Mutating an antibody Fv against a hemerythrin domain-containing protein

The target was a hemerythrin domain-containing protein from Betaproteobacteria: MRPLLQPVAPSIDDPIELLQACHDKVRRFAGLTLRLRAHLAERGPDAEAQEAARSILRYFDMAAPLHHDDEDRDLFPALRSLAQPELTNCIDELQAQHESLGHLWQALRPWLSATAEGQACPPPAEVDEFAVAYPAHAAREEAEIYPAAAQLSAAQLRQISDAMVRRRTPD

The starting Fv had a heavy chain (HC) and a light chain (LC), each numbered sequentially as shown: VH: QVQLVQSGAEVKKPGASVKVSCKAFGYVFIFYLIHWVRQAPGQGLEWVGWINPVPGETKYAQKFQGRVTMTRDTSISTAYMELSRLRSDDTAVYYCARGPLKKSSYRLDVWGQGTMVTVSS VL: DIQMTQSPSSVSASVGDRVTIACRASQDISNNLNWYQQRPGKAPQLLIYAAKNLYSGVPSRFSGSGSGTDFTLTINSLQPEDFATYYCQQMYESPYTFGGGTKLEIK

Predicted complex (target, then binder):
């Protein structure tokens, strides 16, 4: 029985809840790229801008690739085993989107790196696409993919959870 | 609503070039290929090629290789097709159409209205 | 290049008729066959993809069948808006070739 005074976090036995929690961060940090651009145009790369850039870099360099791996290596193969053609088509499209989002991130990364060091750097045009594309990708997973996880067995869900833990555990 | 809006009709002389634009609305532009398909008057449909907006990779039908260039500007959700060294048999309506990034679900589900290109001496 | 042969090239039919249009590929394309409808002066519109999957919003009187090299589009109970030209297209390998079209005319 969990203590009443501690914050409730998603359990390791609910991998979908953990994946959805990552999407809240995706939306926050994708939106922060737009606010950072506006801040830089008004005030330049001050301490507040530098910290925002570092937090965006930390999330998309480290956390976002792990999230995509959780889906690509574990969740999506399990969902493909359901053999539902419409779901399989949707999974194929979403996996392709992970590659496209990676290309956008590489276009943003030099701008954010320079900003994190307090250097003026023109924002790339890709900021607008990035801020729209990532939340749209996440919303589609939440609407069209994650509900299908209710059809997975408890053993399959445990296997996904275990893989997510292993992926984040130092070796 | 999802749509593709193309630039207006063009009249060109043989040997010239034409550049047709295709602007996307109502969907995330970088998540789909843009294909180009043409139709000569009274004739059937002919696939020209596609562009993947990120990173800008293209594939062209061999017939057009060396004369066609497909580009895009992702900041305005717009794809372009340029056809050079025009001949009278390039007279056609040129369509853009979007399709999925992955082959397992390939289809052309949204089409632009078409751009008439007339090549006459 | 994969050749796509449609037959017939034209069909005359009446409202309420059942119409069948054939498409043959010059090689095995599995289920990588799409059907499009083109009304005069308009862009093509997707009807069926992957040989048999009805695209969203397309009436259920349209159906597709076949695999490999031989494919069929069927229109049950023809309606006035169905008088158009129909194209098949393979998307198995580039260039993604179309059939020559089948013009469906009112009798």
């Amino acid at each position: 029985m969990r203590p009443l005074l501690q914050p409730v976090a998603p359990s390791i036995d609910d991998p979908i809840e953990l994946l959805q929690a990552c999407h809240d961060k995706v939306r926050r940090f994708a939106g922060l790229t737009l606010r950072l651009r506006a801040h830089l145009a008004e005030r330049g790369p001050d301490a507040e801008a530098q910290e925002a850039a570092r937090s965006i870099l930390r999330y998309f360099d480290m956390a976002a690739p792990l999230h995509h791996d959780d889906e690509d290596r574990d969740l999506f193969p399990a969902l493909r085993s359901l053999a539902q053609p419409e779901l399989t088509n949707c999974i194929d499209e979403l996996q392709a989107q992970h590659e496209s989002l990676g290309h956008l991130w590489q276009a943003l990364r030099p701008w954010l790196s320079a900003t994190a060091e307090g250097q003026a750097c023109p924002p790339p045009a890709e900021v607008d696409e990035f801020a729209v594309a990532y939340p749209a990708h996440a919303a589609r997973e939440e609407a069209e993919i994650y509900p299908a996880a209710a059809q997975l067995s408890a053993a399959q869900l445990r296997q996904i959870s275990d893989a997510m833990v292993r992926r984040r555990t130092p070796d | 609503q999802v749509q593709l809006v193309q630039s207006g009709a063009e009249v060109k002389k043989p040997g010239a070039s034409v550049k047709v634009s295709c602007k996307a609305f109502g969907y995330v532009f970088i998540f789909y290929l843009i294909h180009w398909v043409r139709q000569a008057p009274g004739q059937g449909l002919e696939w020209v090629g596609w562009i993947n907006p990120v990173p800008g990779e293209t594939k062209y039908a061999q017939k057009f290789q060396g004369r066609v260039t497909m580009t895009r500007d992702t900041s305005i959700s717009t794809a372009y097709m340029e056809l050079s060294r025009l001949r009278s048999d390039d007279t056609a309506v040129y369509y853009c159409a979007r399709g999925p990034l992955k082959k397992s679900s390939y289809r052309l589900d949204v089409w632009g209205q078409g751009t008439m290109v007339t090549v006459s001496s | 290049d994969i050749q796509m042969t449609q037959s017939p090239s034209s069909v005359s039919a009446s409202v309420g008729d059942r119409v069948t249009i054939a498409c043959r590929a010059s090689q095995d394309i599995s289920n990588n066959l799409n059907w499009y409808q083109q009304r005069p002066g308009k862009a093509p519109q997707l009807l069926i993809y992957a040989a048999k999957n009805l695209y969203s919003g397309v009436p259920s009187r349209f159906s597709g069948s076949g695999s490999g090299t031989d494919f069929t589009l069927t229109i049950n109970s023809l309606q006035p808006e169905d008088f158009a030209t129909y194209y098949c297209q393979q998307m198995y390998e580039s260039p993604y070739t179309f059939g020559g079209g089948t013009k469906l005319e009112i009798k």

All structures and effects on binding described here were computed predictions, not measurements.

The first round introduced HC V28I + HC F31T. The variant's predicted grip on the target was far looser than that of the starting design, which remained the baseline. HC V28 had rested against target A133, while the ring of HC F31 had nestled among target Q97, S100, L101, A133 and H137. The mutant could not be placed reliably, so its contacts were unknown. Threonine is much smaller and more polar than phenylalanine and plausibly left that patch unfilled, although the paired mutations prevented assigning blame to either.

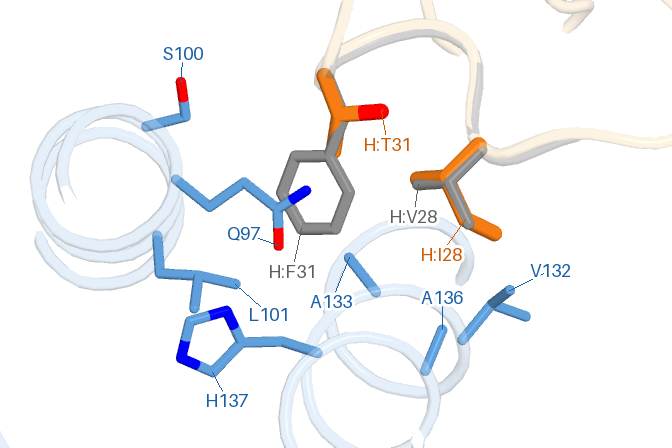
HC V28I + HC F31T are overlaid on the earlier pose near target Q97, L101, A133 and H137, with old side chains gray, new ones orange and target residues blue. Dashes in these pictures mark polar contacts in a single prediction; the text goes by what most predictions agree on, which may be fewer bonds.

Round two tried HC F31H + HC K102W. The computed verdict on binding was much worse, and the baseline stood. HC K102 had lain against target D92 and A96, and no dependable binding mode emerged after the change. Histidine kept a ring at HC 31, but a smaller, more polar one, while tryptophan replaced a flexible positive side chain beside a target acid with rigid bulk. Either could have disrupted the fit.

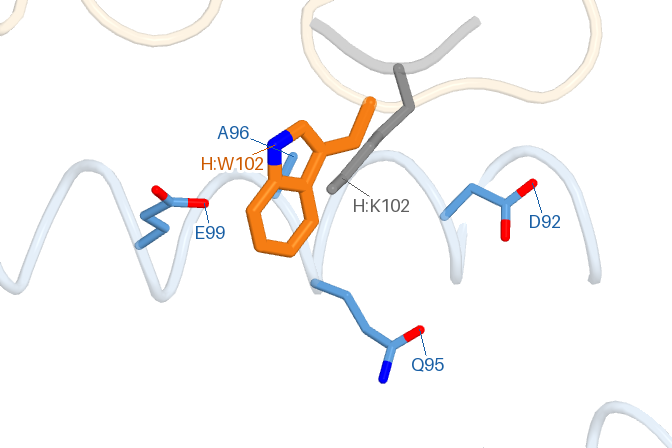
HC K102W is overlaid on the earlier pose beside target D92, Q95, A96 and E99.

Following HC V28L + HC P55S in round three, the binder was expected to hold the target less tightly, and the pair was dropped. HC L28 kept target A133 and also reached V132, but HC S55 only grazed target H103, where proline had made firm contact. HC V54 gained target S100, yet HC I30 lost target A133, HC T74 lost its packing against target E129, and HC S75 lost a backbone hydrogen bond to that glutamate. The losses apparently outweighed the gains.

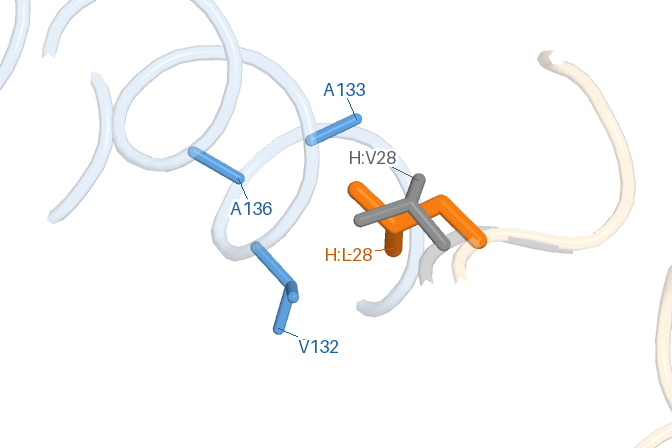
HC V28L is shown with target V132, A133 and A136.

Round four combined HC F31L + HC R107Y. The variant's predicted affinity sank far below the baseline, and it had no trustworthy placement. Leucine preserved hydrophobicity at HC 31 but lacked the flat aromatic face. Tyrosine, being uncharged, could not reproduce the salt bridge from HC R107 to target E93. Either loss, or both, might have been responsible.

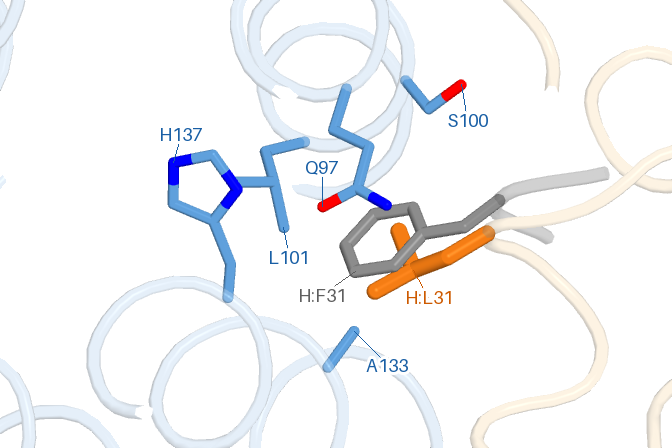
HC F31L is shown among target Q97, S100, L101, A133 and H137.

Round five made HC P100Y + HC R107V, again in the starting design. In a word, the prediction was worse, and by a wide margin. HC P100 had only brushed target E93, but its rigid backbone may have shaped CDR-H3. Valine removed the charge that had paired with the same glutamate. With no reliable complex to inspect, both explanations remained inferences.

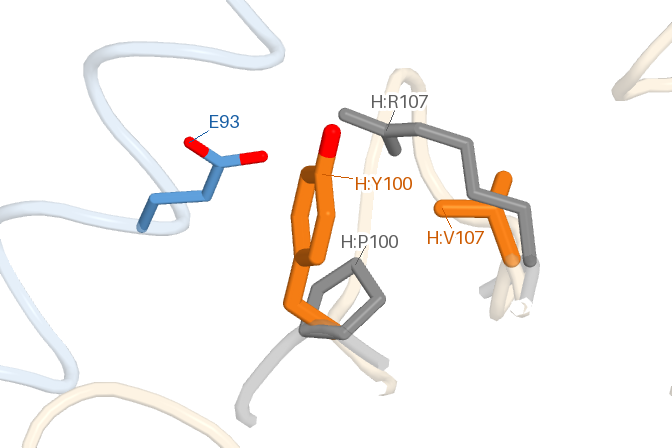
HC P100Y + HC R107V are overlaid on the earlier pose near target E93.

Round six brought HC V54L + LC N53Y. The modelled grip was tighter than before, and this variant became the baseline. In CDR-H2, HC L54 lay against target H103 and L104, as valine had. In CDR-L2, LC N53 had made no lasting contact, whereas tyrosine reached target P85. Aromatic rings often sit well against proline, so this added surface was a plausible benefit, although the larger leucine may also have helped. The gain came despite lost packing between HC I30 and target A133, HC P55 and target H103, and HC T74 and target E129.

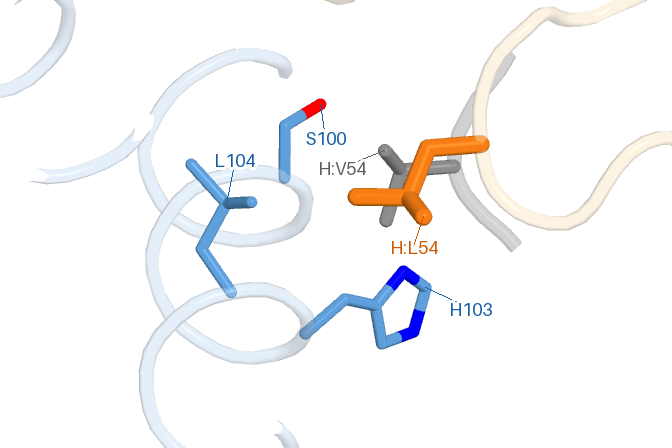
HC V54L is shown with target S100, H103 and L104.

Round seven tested HC Y106R + LC N32K. The predicted verdict was worsened binding, so neither was kept. Neither position touched the target consistently before or after mutation. Both mutations added positive charge, but the contacts did not explain the decline.

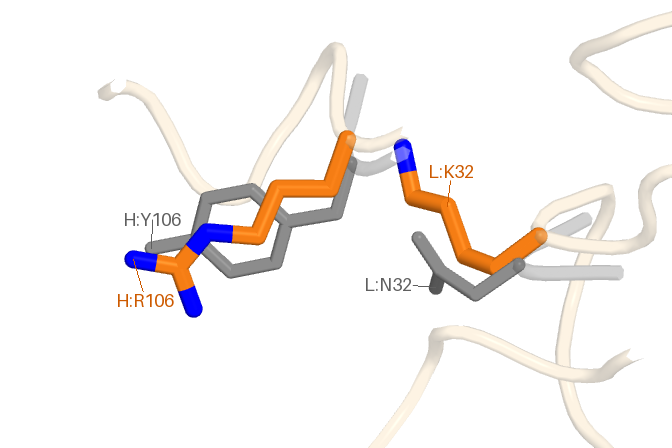
HC Y106R + LC N32K are shown with no target residue near enough to draw.

With HC P55L + HC S104A + HC S105R in round eight, the binder was predicted to bind more tightly, and all were carried into a new baseline. HC L55 restored the contact with target H103. HC S104 had by then only skimmed target N89 and D92, so alanine gave up little by making no steady contact. HC R105 retained serine's hydrogen bond to target N89 and brought a positive charge to an acidic stretch of helix. Elsewhere, HC Y32 gained hydrogen bonds to target E93 and R140, and HC L54 picked up target S100. The benefit may have been spread across the loops, and no single mutation could be credited.

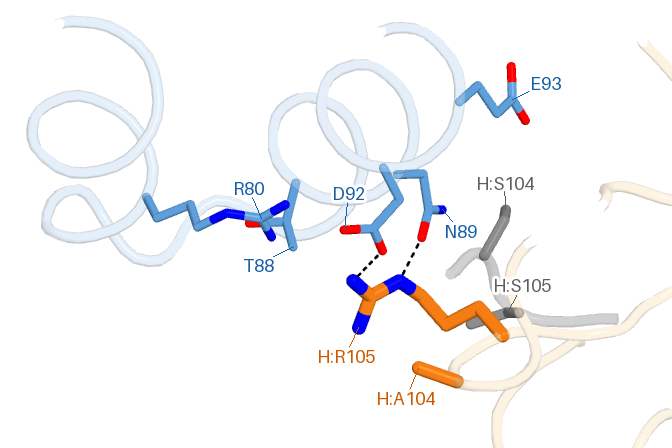
HC S104A + HC S105R are shown with target R80, N89, D92 and E93.

Round nine introduced HC I30R + HC R105T + LC Y53M. Computed affinity fell far below the baseline, which was retained. Beforehand, HC I30 had touched target L104, HC R105 had hydrogen-bonded to target N89, and LC Y53 had leaned on target P85. Afterwards, no convincing arrangement was found. Placing a charge beside a leucine, shortening a hydrogen-bond donor and removing an aromatic ring were all possible causes.

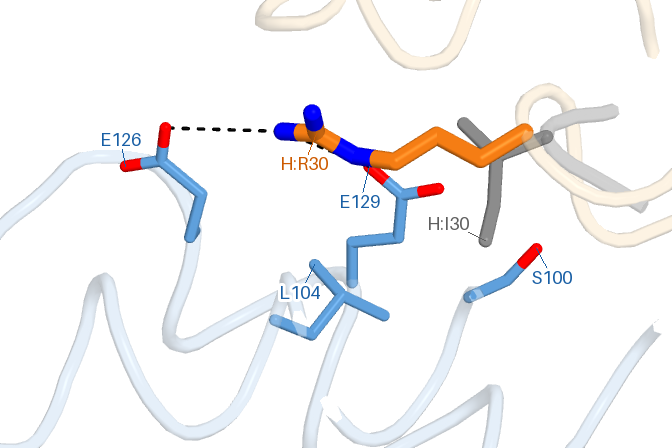
HC I30R is shown with target S100, L104, E126 and E129.

Round ten made the single mutation HC Y106A. The one-word summary of its predicted binding was better, and it joined the baseline. Neither tyrosine nor alanine held a steady contact with the target, so direct interactions offered no explanation. Removing a bulky side chain between HC R105 and HC R107 might have let the loop settle more easily. Arginine at this position had accompanied a decline in round seven, but it was large, charged and paired with another mutation.

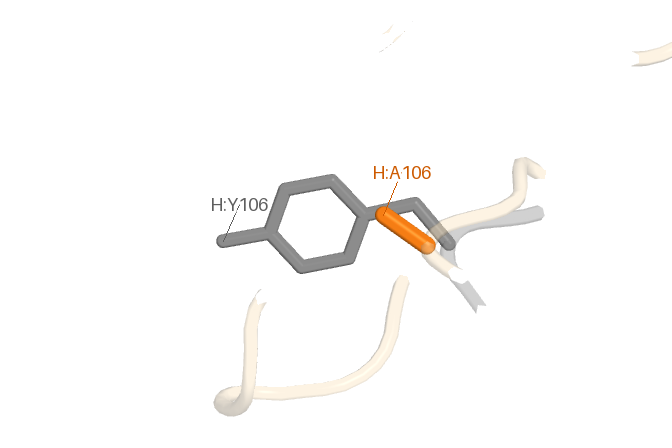
HC Y106A is shown with no target residue close enough to include.

Round eleven paired HC F31L + LC S56N. The predicted grip was far looser than before, and the variant was set aside without a credible bound structure. LC S56 had made only glancing contact with target E86, whereas HC F31 had still occupied the broad patch around target L101 and H137. Every variant lacking this phenylalanine had fared far worse, whatever its partner mutation. That pattern strongly suggested an anchor, although HC F31 was never mutated alone.

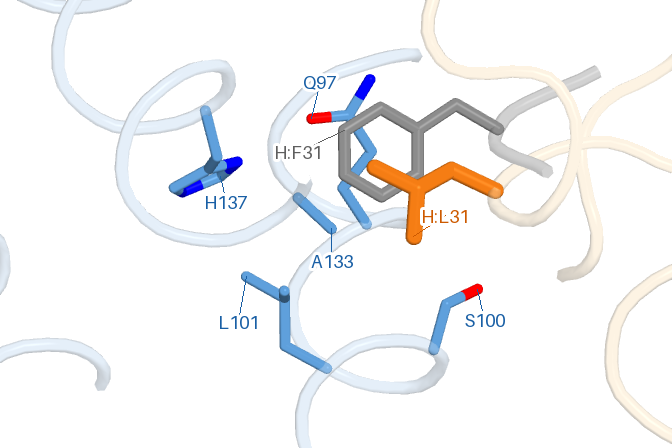
HC F31L is shown beside target Q97, S100, L101, A133 and H137.

Round twelve tested HC Y32D alone. The modelled verdict was weaker binding, so tyrosine stayed. It had rested on target E93 and hydrogen-bonded to both E93 and R140. Aspartate made no stable contact, and HC I30 also lost a contact it had acquired with target E129. The shorter side chain probably could not span the gap, and its negative charge would have been poorly suited to target E93.

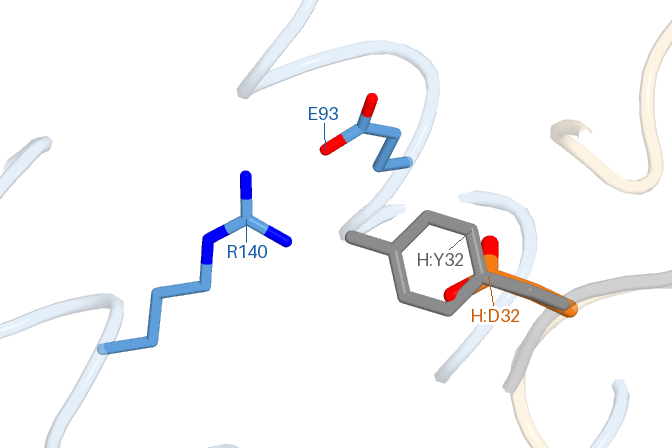
HC Y32D is shown with target E93 and R140.

After HC R107H + LC L54T in round thirteen, the binder was expected to bind less tightly, and the baseline held. HC R107 had lain along target N89 and formed the salt bridge to E93, while histidine, shorter and mostly neutral, scarcely reached N89. LC T54 lost leucine's faint touch on target E86. Hydrogen bonds from HC R105 and LC Y49 to target N89 also disappeared, as did the contact of HC I30 with target E129. The arginine seemed the likelier cause, perhaps because it supported the neighboring polar network, but its effect was not isolated.

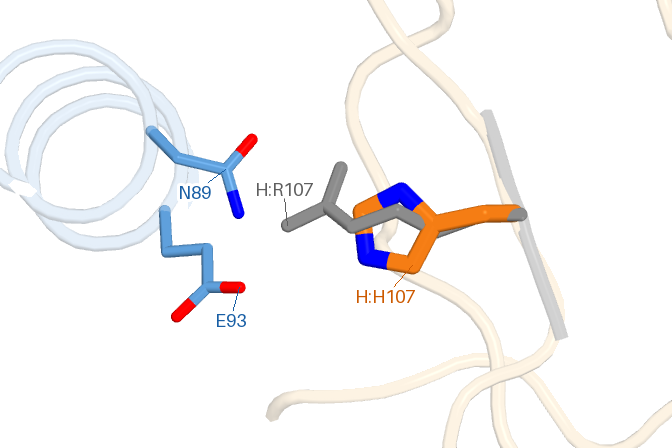
HC R107H is shown with target N89 and E93.

Round fourteen combined HC Y32V + LC Y49F. The variant's expected affinity dropped far below the baseline. HC V32 no longer engaged target E93 or R140, and HC I30 again lost target E129. The framework residue LC F49 still rested against target N89, but without a hydroxyl it lost tyrosine's hydrogen bonds to target E86 and N89. The decline exceeded that of round twelve, suggesting that this hydroxyl mattered, although the different replacement at HC 32 could also have contributed.

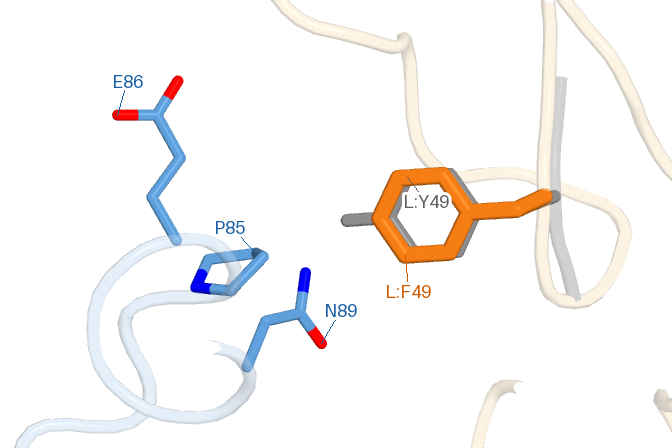
LC Y49F is shown with target P85, E86 and N89.

The best design overall was the baseline from round ten, carrying HC V54L + HC P55L + HC S104A + HC S105R + HC Y106A + LC N53Y. It was predicted to bind far better than the starting Fv, with a confidently modelled interface.

Its sequence was: VH: QVQLVQSGAEVKKPGASVKVSCKAFGYVFIFYLIHWVRQAPGQGLEWVGWINPLLGETKYAQKFQGRVTMTRDTSISTAYMELSRLRSDDTAVYYCARGPLKKARARLDVWGQGTMVTVSS VL: DIQMTQSPSSVSASVGDRVTIACRASQDISNNLNWYQQRPGKAPQLLIYAAKYLYSGVPSRFSGSGSGTDFTLTINSLQPEDFATYYCQQMYESPYTFGGGTKLEIK

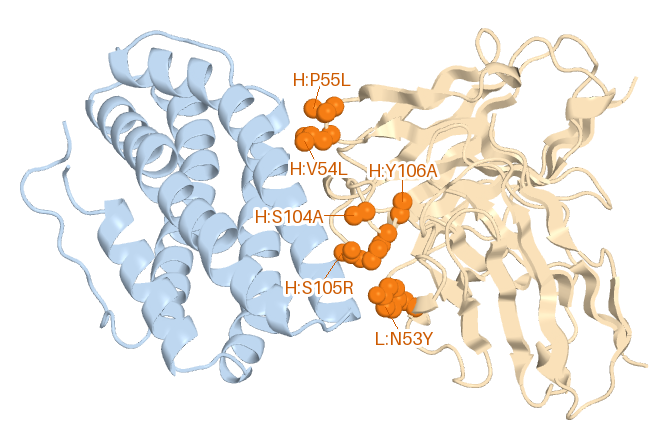
The whole final complex is shown with the target pale blue, the binder pale orange and side chains that differ from the start as orange spheres.

On this helical surface, the predictions favored a hydrophobic anchor beside a polar network. The apparent anchor was phenylalanine at HC 31, set among target Q97, S100, L101, A133 and H137. Aliphatic side chains surrounded it, with valine at HC 28, isoleucine at HC 30, and leucines at HC 54 and HC 55, the latter pair covering target S100, H103 and L104. At the other end of the site, an aromatic ring at LC 53 suited target P85.

For the polar network, the predictions favored long hydrogen-bonding side chains: tyrosine at HC 32 for target E93 and R140, tyrosine at LC 49 for target E86 and N89, and arginine at HC 107 for target E93. Arginine at HC 105 hydrogen-bonded to target N89 and, in the best design, formed a salt bridge with D92 despite the nearby like charge of target R80. Alanine was preferred to tyrosine at HC 106, which did not steadily contact the target. The changes to avoid, judged mostly from combined mutations, were replacing HC F31, shortening the network's tyrosines or removing their hydroxyls, giving up the charge of HC R107, and adding positive charge where it found no partner.